# Fitting a helical minibinder to a YmaF family protein

This site on a YmaF family protein from Halanaerobiales poses a mixed chemical problem. Arginines and glutamates lie among isoleucines on its strands and loops, beside a segment rich in phenylalanine and proline. A binder has to cover nonpolar surface while paying for any water it strips from the charges. All structures and outcomes here are computed, not measured by experiment.

Target sequence: MGKYQRDRERRRDPRDPGCPRRPGRTKNENPDFPDFPDFPDFPDIPEPERRQHVHNYRGITSYDDRHRHRFEGQTGRPIHNGDTHYHNYQGVTTTDDGHQHHYRGRTGPAINTRRGHIHEMAGETSLNDGHRHNYEESTSRPIPE

Starting binder sequence: MSSSTIKIYKYIYKKIKMALLDMIVDLNENPNDDDDDKKLEMKKFLRKMLKENTKIFKKLISQ

Co-folded model of the target and the binder:
């Protein structure tokens, strides 16, 4: 496996496919114990994602009023905020127990993995049939647009 | 708490976080539908573990 790389990749070419950038770590802030292995693929600080992309998601809601719903969809495009970004999303759940719910929200910030980044989703559905559901989900890695 | 102890806790925290994120990505990237409900429940469990790992780490370093 490779070692940790220098800071963020300085890629200037927007035609580059959605390859993950190398982590932006520059130095060991606490060198007293150099024997500990570095984490070769995890940046501590998310890198900005500049290419247009969306994320898919699939999940289930909380179990409320003796049922739950499935949901799936695709986020909107990136909304950049400093060194990170987020995505808006909205949709409608499956129809279960004779009704469905709407949901909308904004993801959390980008979370880097070894193979790209993901986002967290959390919220409540609309009030339908006298109740709401909660949901929590992780998105897919980026889907280029 | 000593600097060396904090480094050990950081190492364990990051190792567990990395493994859990990799598992989530693997589940998201598997398009197989025959166990879809089980995959969704497993992802929910893995997200819960990520949260617990962070809570435990914060508690350990807070002295």
């Amino acid at each position: 496996m490779g070692k940790y790389q220098r800071d963020r990749e300085r890629r200037r070419d927007p035609r580059d496919p959605g390859c993950p950038r190398r982590p932006g770590r520059t130095k060991n802030e606490n060198p007293d114990f150099p024997d500990f292995p570095d984490f070769p693929d995890f940046p501590d600080i998310p890198e900005p994602e500049r290419r247009q992309h969306v994320h898919n998601y699939r999940g289930i809601t909380s179990y409320d009023d003796r049922h739950r719903h499935r949901f799936e969809g695709q986020t909107g495009r990136p909304i950049h905020n400093g060194d990170t970004h987020y995505h808006n999303y909205q949709g409608v759940t499956t129809t279960d127990d004779g009704h469905q719910h709407h949901y909308r929200g904004r993801t959390g910030p980008a979370i880097n993995t070894r193979r790209g980044h993901i986002h967290e989703m959390a919220g409540e559905t609309s009030l339908n049939d006298g109740h709401r559901h909660n949901y929590e989900e992780s998105t897919s890695r980026p889907i280029p647009e | 708490m000593s600097s060396s102890t904090i480094k050990i806790y950081k190492y364990i925290y990051k190792k567990i976080k990395m493994a859990l994120l990799d598992m989530i990505v693997d589940l998201n990237e598997n398009p197989n539908d025959d166990d879809d409900d089980k995959k969704l429940e497993m992802k929910k469990f893995l997200r819960k573990m990520l949260k617990e790992n962070t809570k435990i780490f914060k508690k350990l370093i807070s002295q």

The binder has 63 residues. On helix 1, its Asp22, Asp26 and Glu29 pair with target Arg114, Arg115 and Arg141, respectively. Helix 2 lays Leu40 against target Ile60, amid further salt bridges. Each design edits the template, meaning the best binder so far, and every edit names a binder residue.

## Helix 1 and the target loops

The Ser3Pro edit is modeled first, and it appears to leave binding about the same. Neither residue holds a steady contact with the target, and proline is often tolerated at the start of a helix. The starting binder remains the template.

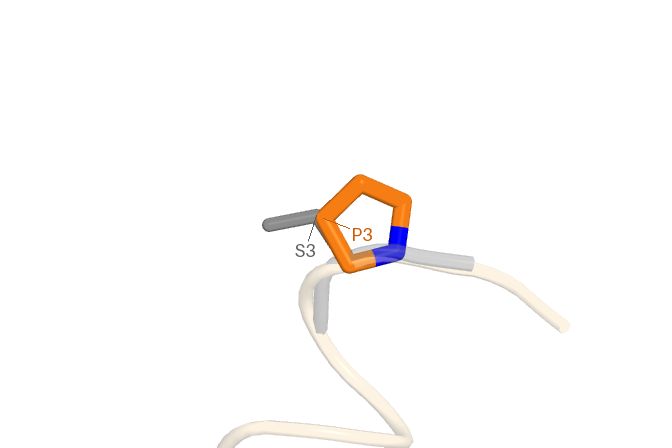
Ser3Pro, with the old binder laid onto the new pose, the old side chain gray and the new one orange; target residues, blue in close-ups, are too distant to be drawn. Only one of the repeated predictions is pictured each time, with dashes for its possible hydrogen bonds; the text counts only contacts that most of the models share.

Should the binder carry Met18Tyr, its predicted affinity holds roughly steady. Methionine rests against target Phe42 and Arg114, whereas the stiffer tyrosine only grazes target Pro43 and Asn112 in a shifted pose. Binder Glu29 gains a hydrogen bond to the backbone of target Arg141, perhaps offsetting losses elsewhere. The template keeps Met18.

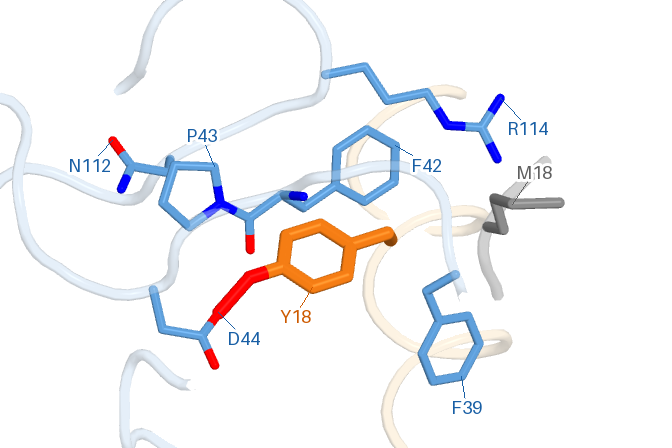
Met18Tyr among target Phe42, Pro43, Asn112 and Arg114.

For Ser4Glu, the model expects binding to hold. Serine only brushes target Phe33, and glutamate finds no lasting partner. The pose shifts and helix 2 loses its salt bridges to target Arg68 and Arg70, apparently at little net cost. The edit is not kept.

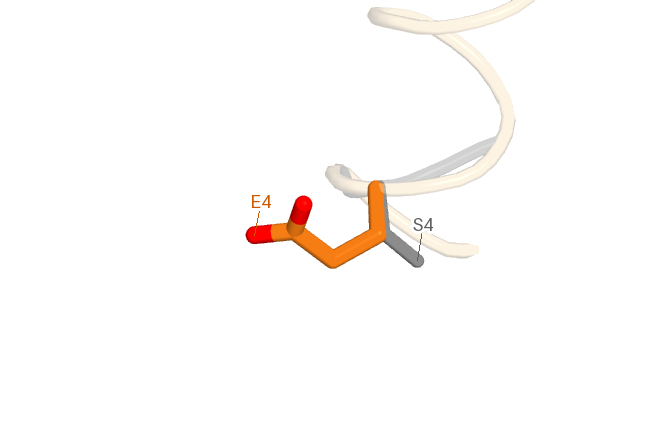
Ser4Glu, with the old binder laid onto the new pose and no target residue near enough to draw.

The Ser4Tyr and Val25Tyr mutant is predicted to bind less avidly than the template. Binder Val25 originally lies against target Arg141, but the mutant cannot be placed reliably, so its contacts are unknown. A large ring may crowd position 25, although this design cannot separate the edits. Both are dropped.

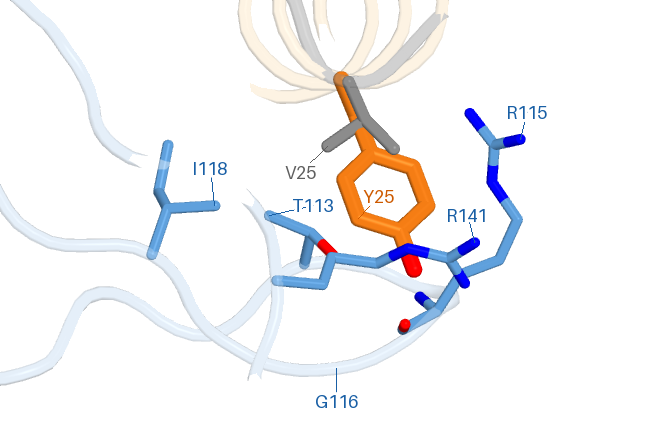
Val25Tyr laid onto the template's pose, near target Thr113, Arg115, Ile118 and Arg141.

## Helix 2 and the acidic strand

The binder with Arg47Asn is expected to bind about as avidly as the template. Arginine forms a hydrogen bond to the backbone of target Glu136 and a salt bridge with target Glu137, while the shorter, neutral asparagine just reaches target Ser138 as the pose shifts. The lost contacts do not explain so even a result. Arg47 stays in the template.

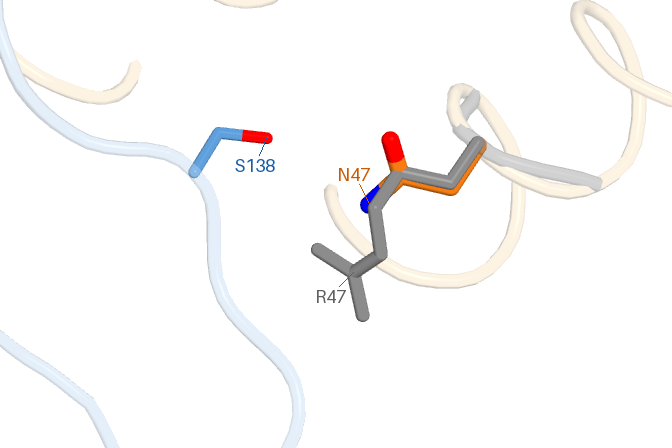
Arg47Asn beside target Ser138, with the old binder laid onto the new pose.

## Helix 1, from the phenylalanines to the arginines

Modeled together, Lys7Tyr and Glu29Ala appear to leave binding largely unaffected. The lysine's contact with target Phe33 and the glutamate's salt bridge with target Arg141 disappear, and neither replacement finds a steady partner. In the shifted pose, binder Asp22 pairs with that arginine instead, which may compensate. Neither edit is retained.

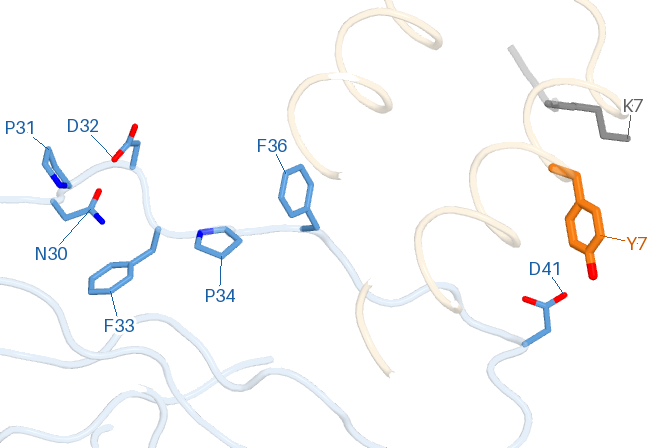
Lys7Tyr near target Asp32, Phe33, Pro34 and Phe36.

Should the binder carry Lys17Met, its computed affinity stays about level. Lysine has no stable contact, while methionine settles against target Pro34 and Phe36. The pose moves, however, and binder Leu21 leaves target Ile111 for target Phe36, so nonpolar contact may be traded more than added. The template is unchanged.

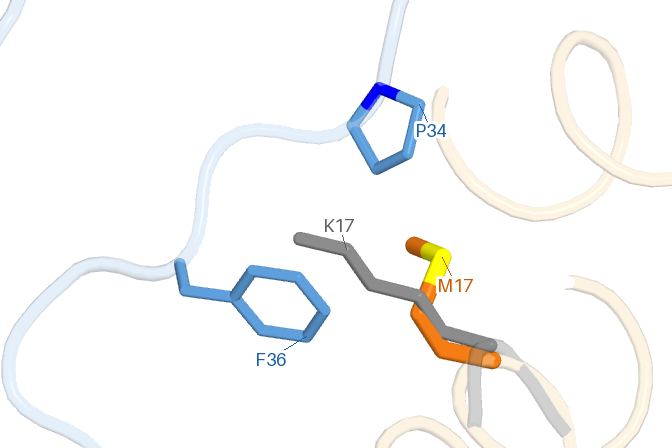
Lys17Met with target Pro34 and Phe36, the old binder laid onto the new pose.

For Ser3Pro with Ala19Asp, the model expects binding to rise. Proline again makes no steady contact, but aspartate forms a salt bridge with target Arg114 where alanine had no partner. The pose shifts, and binder Glu41 loses its pairing with target Arg68. Since Ser3Pro alone changes little, the gain probably comes from Asp19, which sits about a helical turn from binder Asp22 and adds negative charge facing the basic loop. Both edits enter the template.

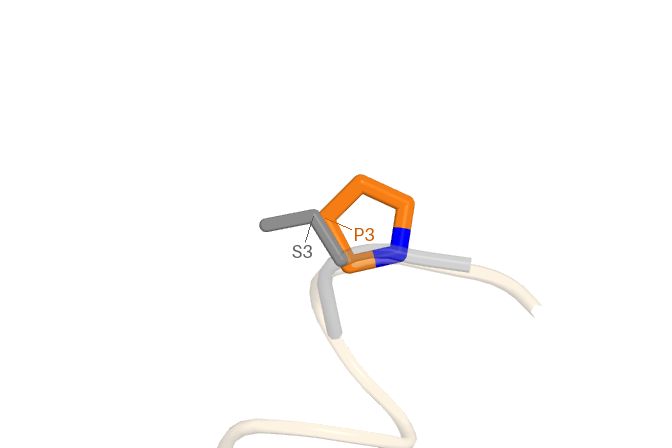
Ser3Pro, with the old binder superimposed on the new pose and no target residue within drawing range.

The Val25Glu and Asp26Glu mutant should, by prediction, bind less avidly than this template. Binder Glu25 keeps valine's contacts with target Thr113 and Arg141, adding a hydrogen bond to the threonine and salt bridges with target Arg115 and Arg141. Yet binder position 26 loses its salt bridge to target Arg115, and binder Asp22 loses a backbone hydrogen bond to that residue. Those losses, or the cost of removing water from Glu25, may outweigh the new pairs. Both edits are set aside.

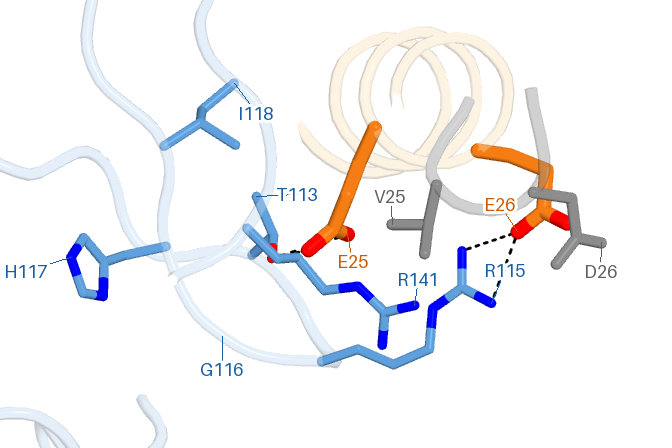
Val25Glu and Asp26Glu facing target Thr113, Arg115, Ile118 and Arg141.

The binder with Asp19Gln and Asp22Trp is predicted to bind far less avidly than the template. Before the edits, binder Asp19 pairs with target Arg114, and binder Asp22 holds target Arg114 and Arg115 through salt bridges and hydrogen bonds. Afterward, no dependable pose emerges. Removing both carboxylates plausibly dismantles this network, and tryptophan's bulk may add to the damage. The template keeps both aspartates.

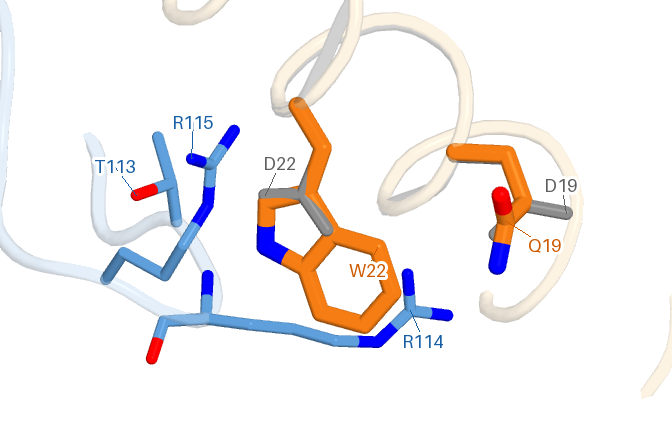
Asp19Gln and Asp22Trp laid onto the template's pose, beside target Thr113, Arg114 and Arg115.

What is modeled next is Glu29Trp with Lys44Trp, and the pair appears to impair binding. Binder Glu29 grips target Arg141 by both side chain and backbone, whereas tryptophan lies against target Asn56, Tyr57, Arg58 and Ser140 in a shifted pose. Binder position 44 goes from skimming target Ile60 to no stable contact. Because the earlier design containing Glu29Ala fares about the same as its template, added bulk may matter more here than lost charge. Neither tryptophan is kept.

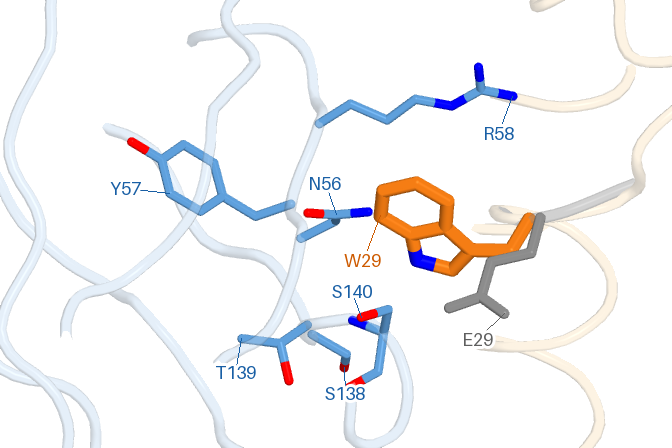
Glu29Trp near target Asn56, Tyr57, Arg58 and Ser140, with the old binder laid onto the new pose.

Should the binder carry Ser4Tyr and Val25Ile, its predicted affinity rises. Tyrosine meets target Phe36 where serine had no steady partner. Isoleucine preserves valine's contacts with target Thr113 and Arg141 and also reaches target Arg115, while a shift in pose brings binder Lys7 and Ile8 against target Phe39. Arginine has a nonpolar stem, which may suit a slightly larger aliphatic neighbor. The contrast with Ser4Tyr plus Val25Tyr suggests that isoleucine fits better than a ring, although the templates differ. Both edits are carried forward, with their separate shares unknown.

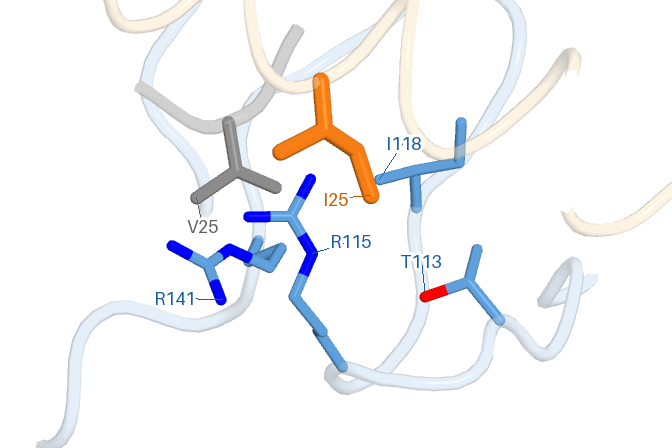
Val25Ile among target Thr113, Arg115, Ile118 and Arg141.

## The binder's connecting loop and helix 1

For Asp33Glu, the model expects essentially unchanged binding. This loop position keeps its charge, and neither side chain engages the target consistently, so the extra length seems to have nothing to act on. The template retains Asp33.

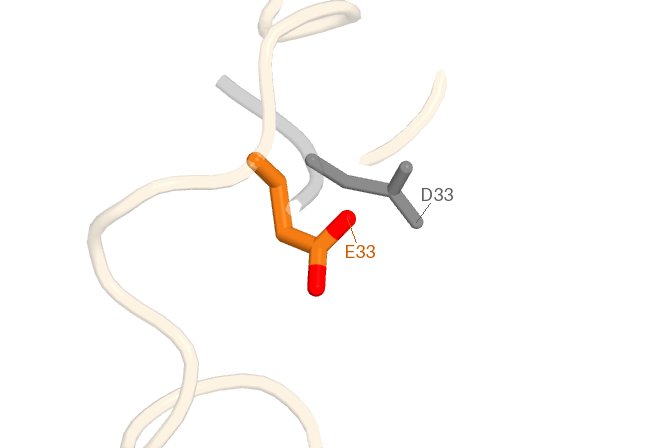
Asp33Glu, with no target residue close enough to be drawn.

The Asp19Gln and Ile25Asn mutant is expected to bind far less avidly than the template. The edits remove the charge that pairs with target Arg114 and put a polar amide where isoleucine nestles among target Thr113, Arg115 and Arg141. The resulting pose is too uncertain to interpret. Asp19Gln also features in the earlier large predicted drop, which supports a role for the aspartate, but neither design isolates it. Both edits are discarded.

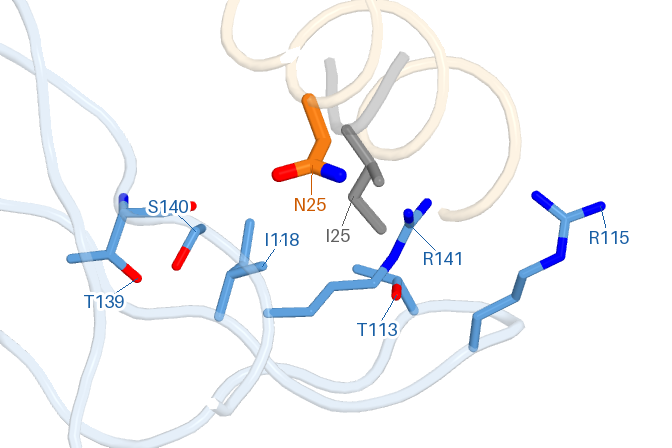
Ile25Asn with target Thr113, Arg115, Ile118 and Arg141.

The binder with Lys14Leu and Asp35Lys is computed to bind about as avidly as the template. Leucine leans on target Phe42 just as lysine does, suggesting that this contact needs only a hydrocarbon chain. Binder loop position 35 has no steady partner with either charge. The template stays as it is.

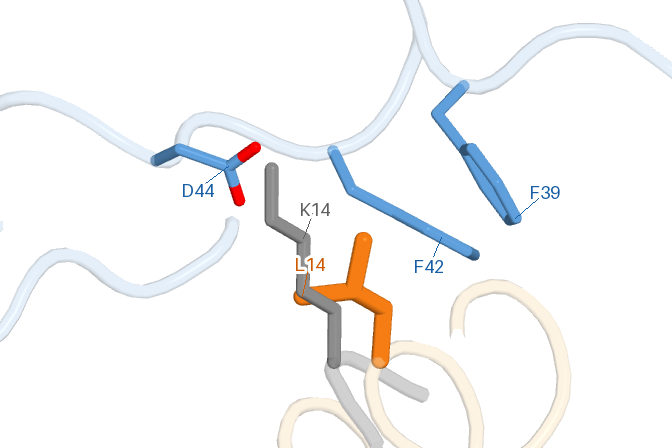
Lys14Leu beside target Phe39, Phe42 and Asp44.

## Helix 2 over target Ile60

The edit modeled here is Leu40His, and it appears to enhance binding. In the current template, leucine makes only glancing contact with target Ile60 and Arg68, whereas histidine sits against that isoleucine. Its flat ring may fit this surface better, as no new hydrogen bond or salt bridge accounts for the gain. Binder Lys7 loses contact with target Phe39. The edit joins the template.

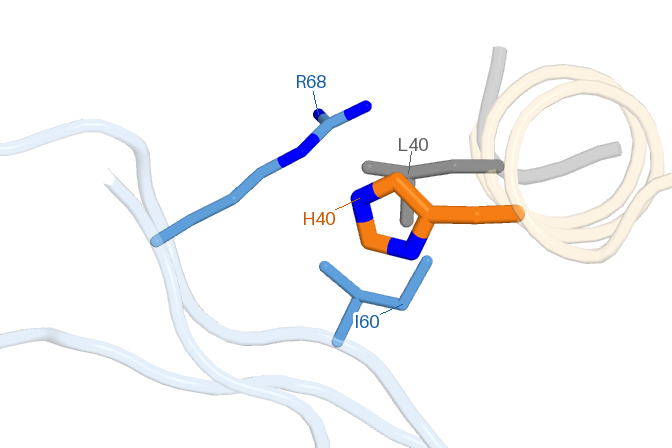
Leu40His next to target Ile60 and Arg68.

## The whole interface

The best design overall carries Ser3Pro, Ser4Tyr, Ala19Asp, Val25Ile and Leu40His. It is predicted to bind far better than the starting binder, and its interface is modeled with confidence.

Final binder sequence: MSPYTIKIYKYIYKKIKMDLLDMIIDLNENPNDDDDDKKHEMKKFLRKMLKENTKIFKKLISQ

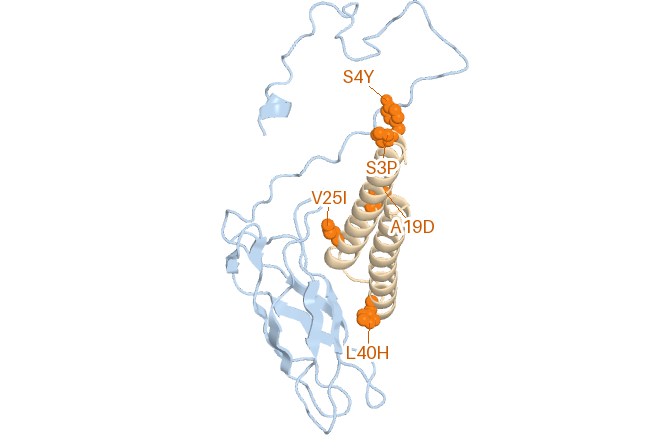
The whole final complex, with the target pale blue, the binder pale orange and the side chains that differ from the start shown as orange spheres.

The predictions favor an acidic face on helix 1, with binder Asp19, Asp22 and Asp26 meeting target Arg114 and Arg115, and binder Glu29 meeting target Arg141. Among these charges they favor aliphatic side chains: binder Ile25 lies between target Thr113, Arg115, Ile118 and Arg141, and the unedited binder Leu21 covers target Ile111. Further along, the binder's aromatic Tyr4, adopted together with Ile25, contacts target Phe36.

On helix 2, the predictions favor histidine over leucine at position 40, against target Ile60. Binder Asp36 and Asp37 face target arginines, and binder Lys43, Arg47 and Lys51 face the target's Glu136 and Glu137, although Arg47Asn appears tolerated.

The predictions disfavor designs that strip the acids from binder positions 19 and 22, place a polar, charged or bulky aromatic residue at 25, or put tryptophans at 29 and 44. Each of these cautions rests on paired edits. Changes at binder positions with no steady target contact before or after, such as 3, 33 and 35, are expected to offer little.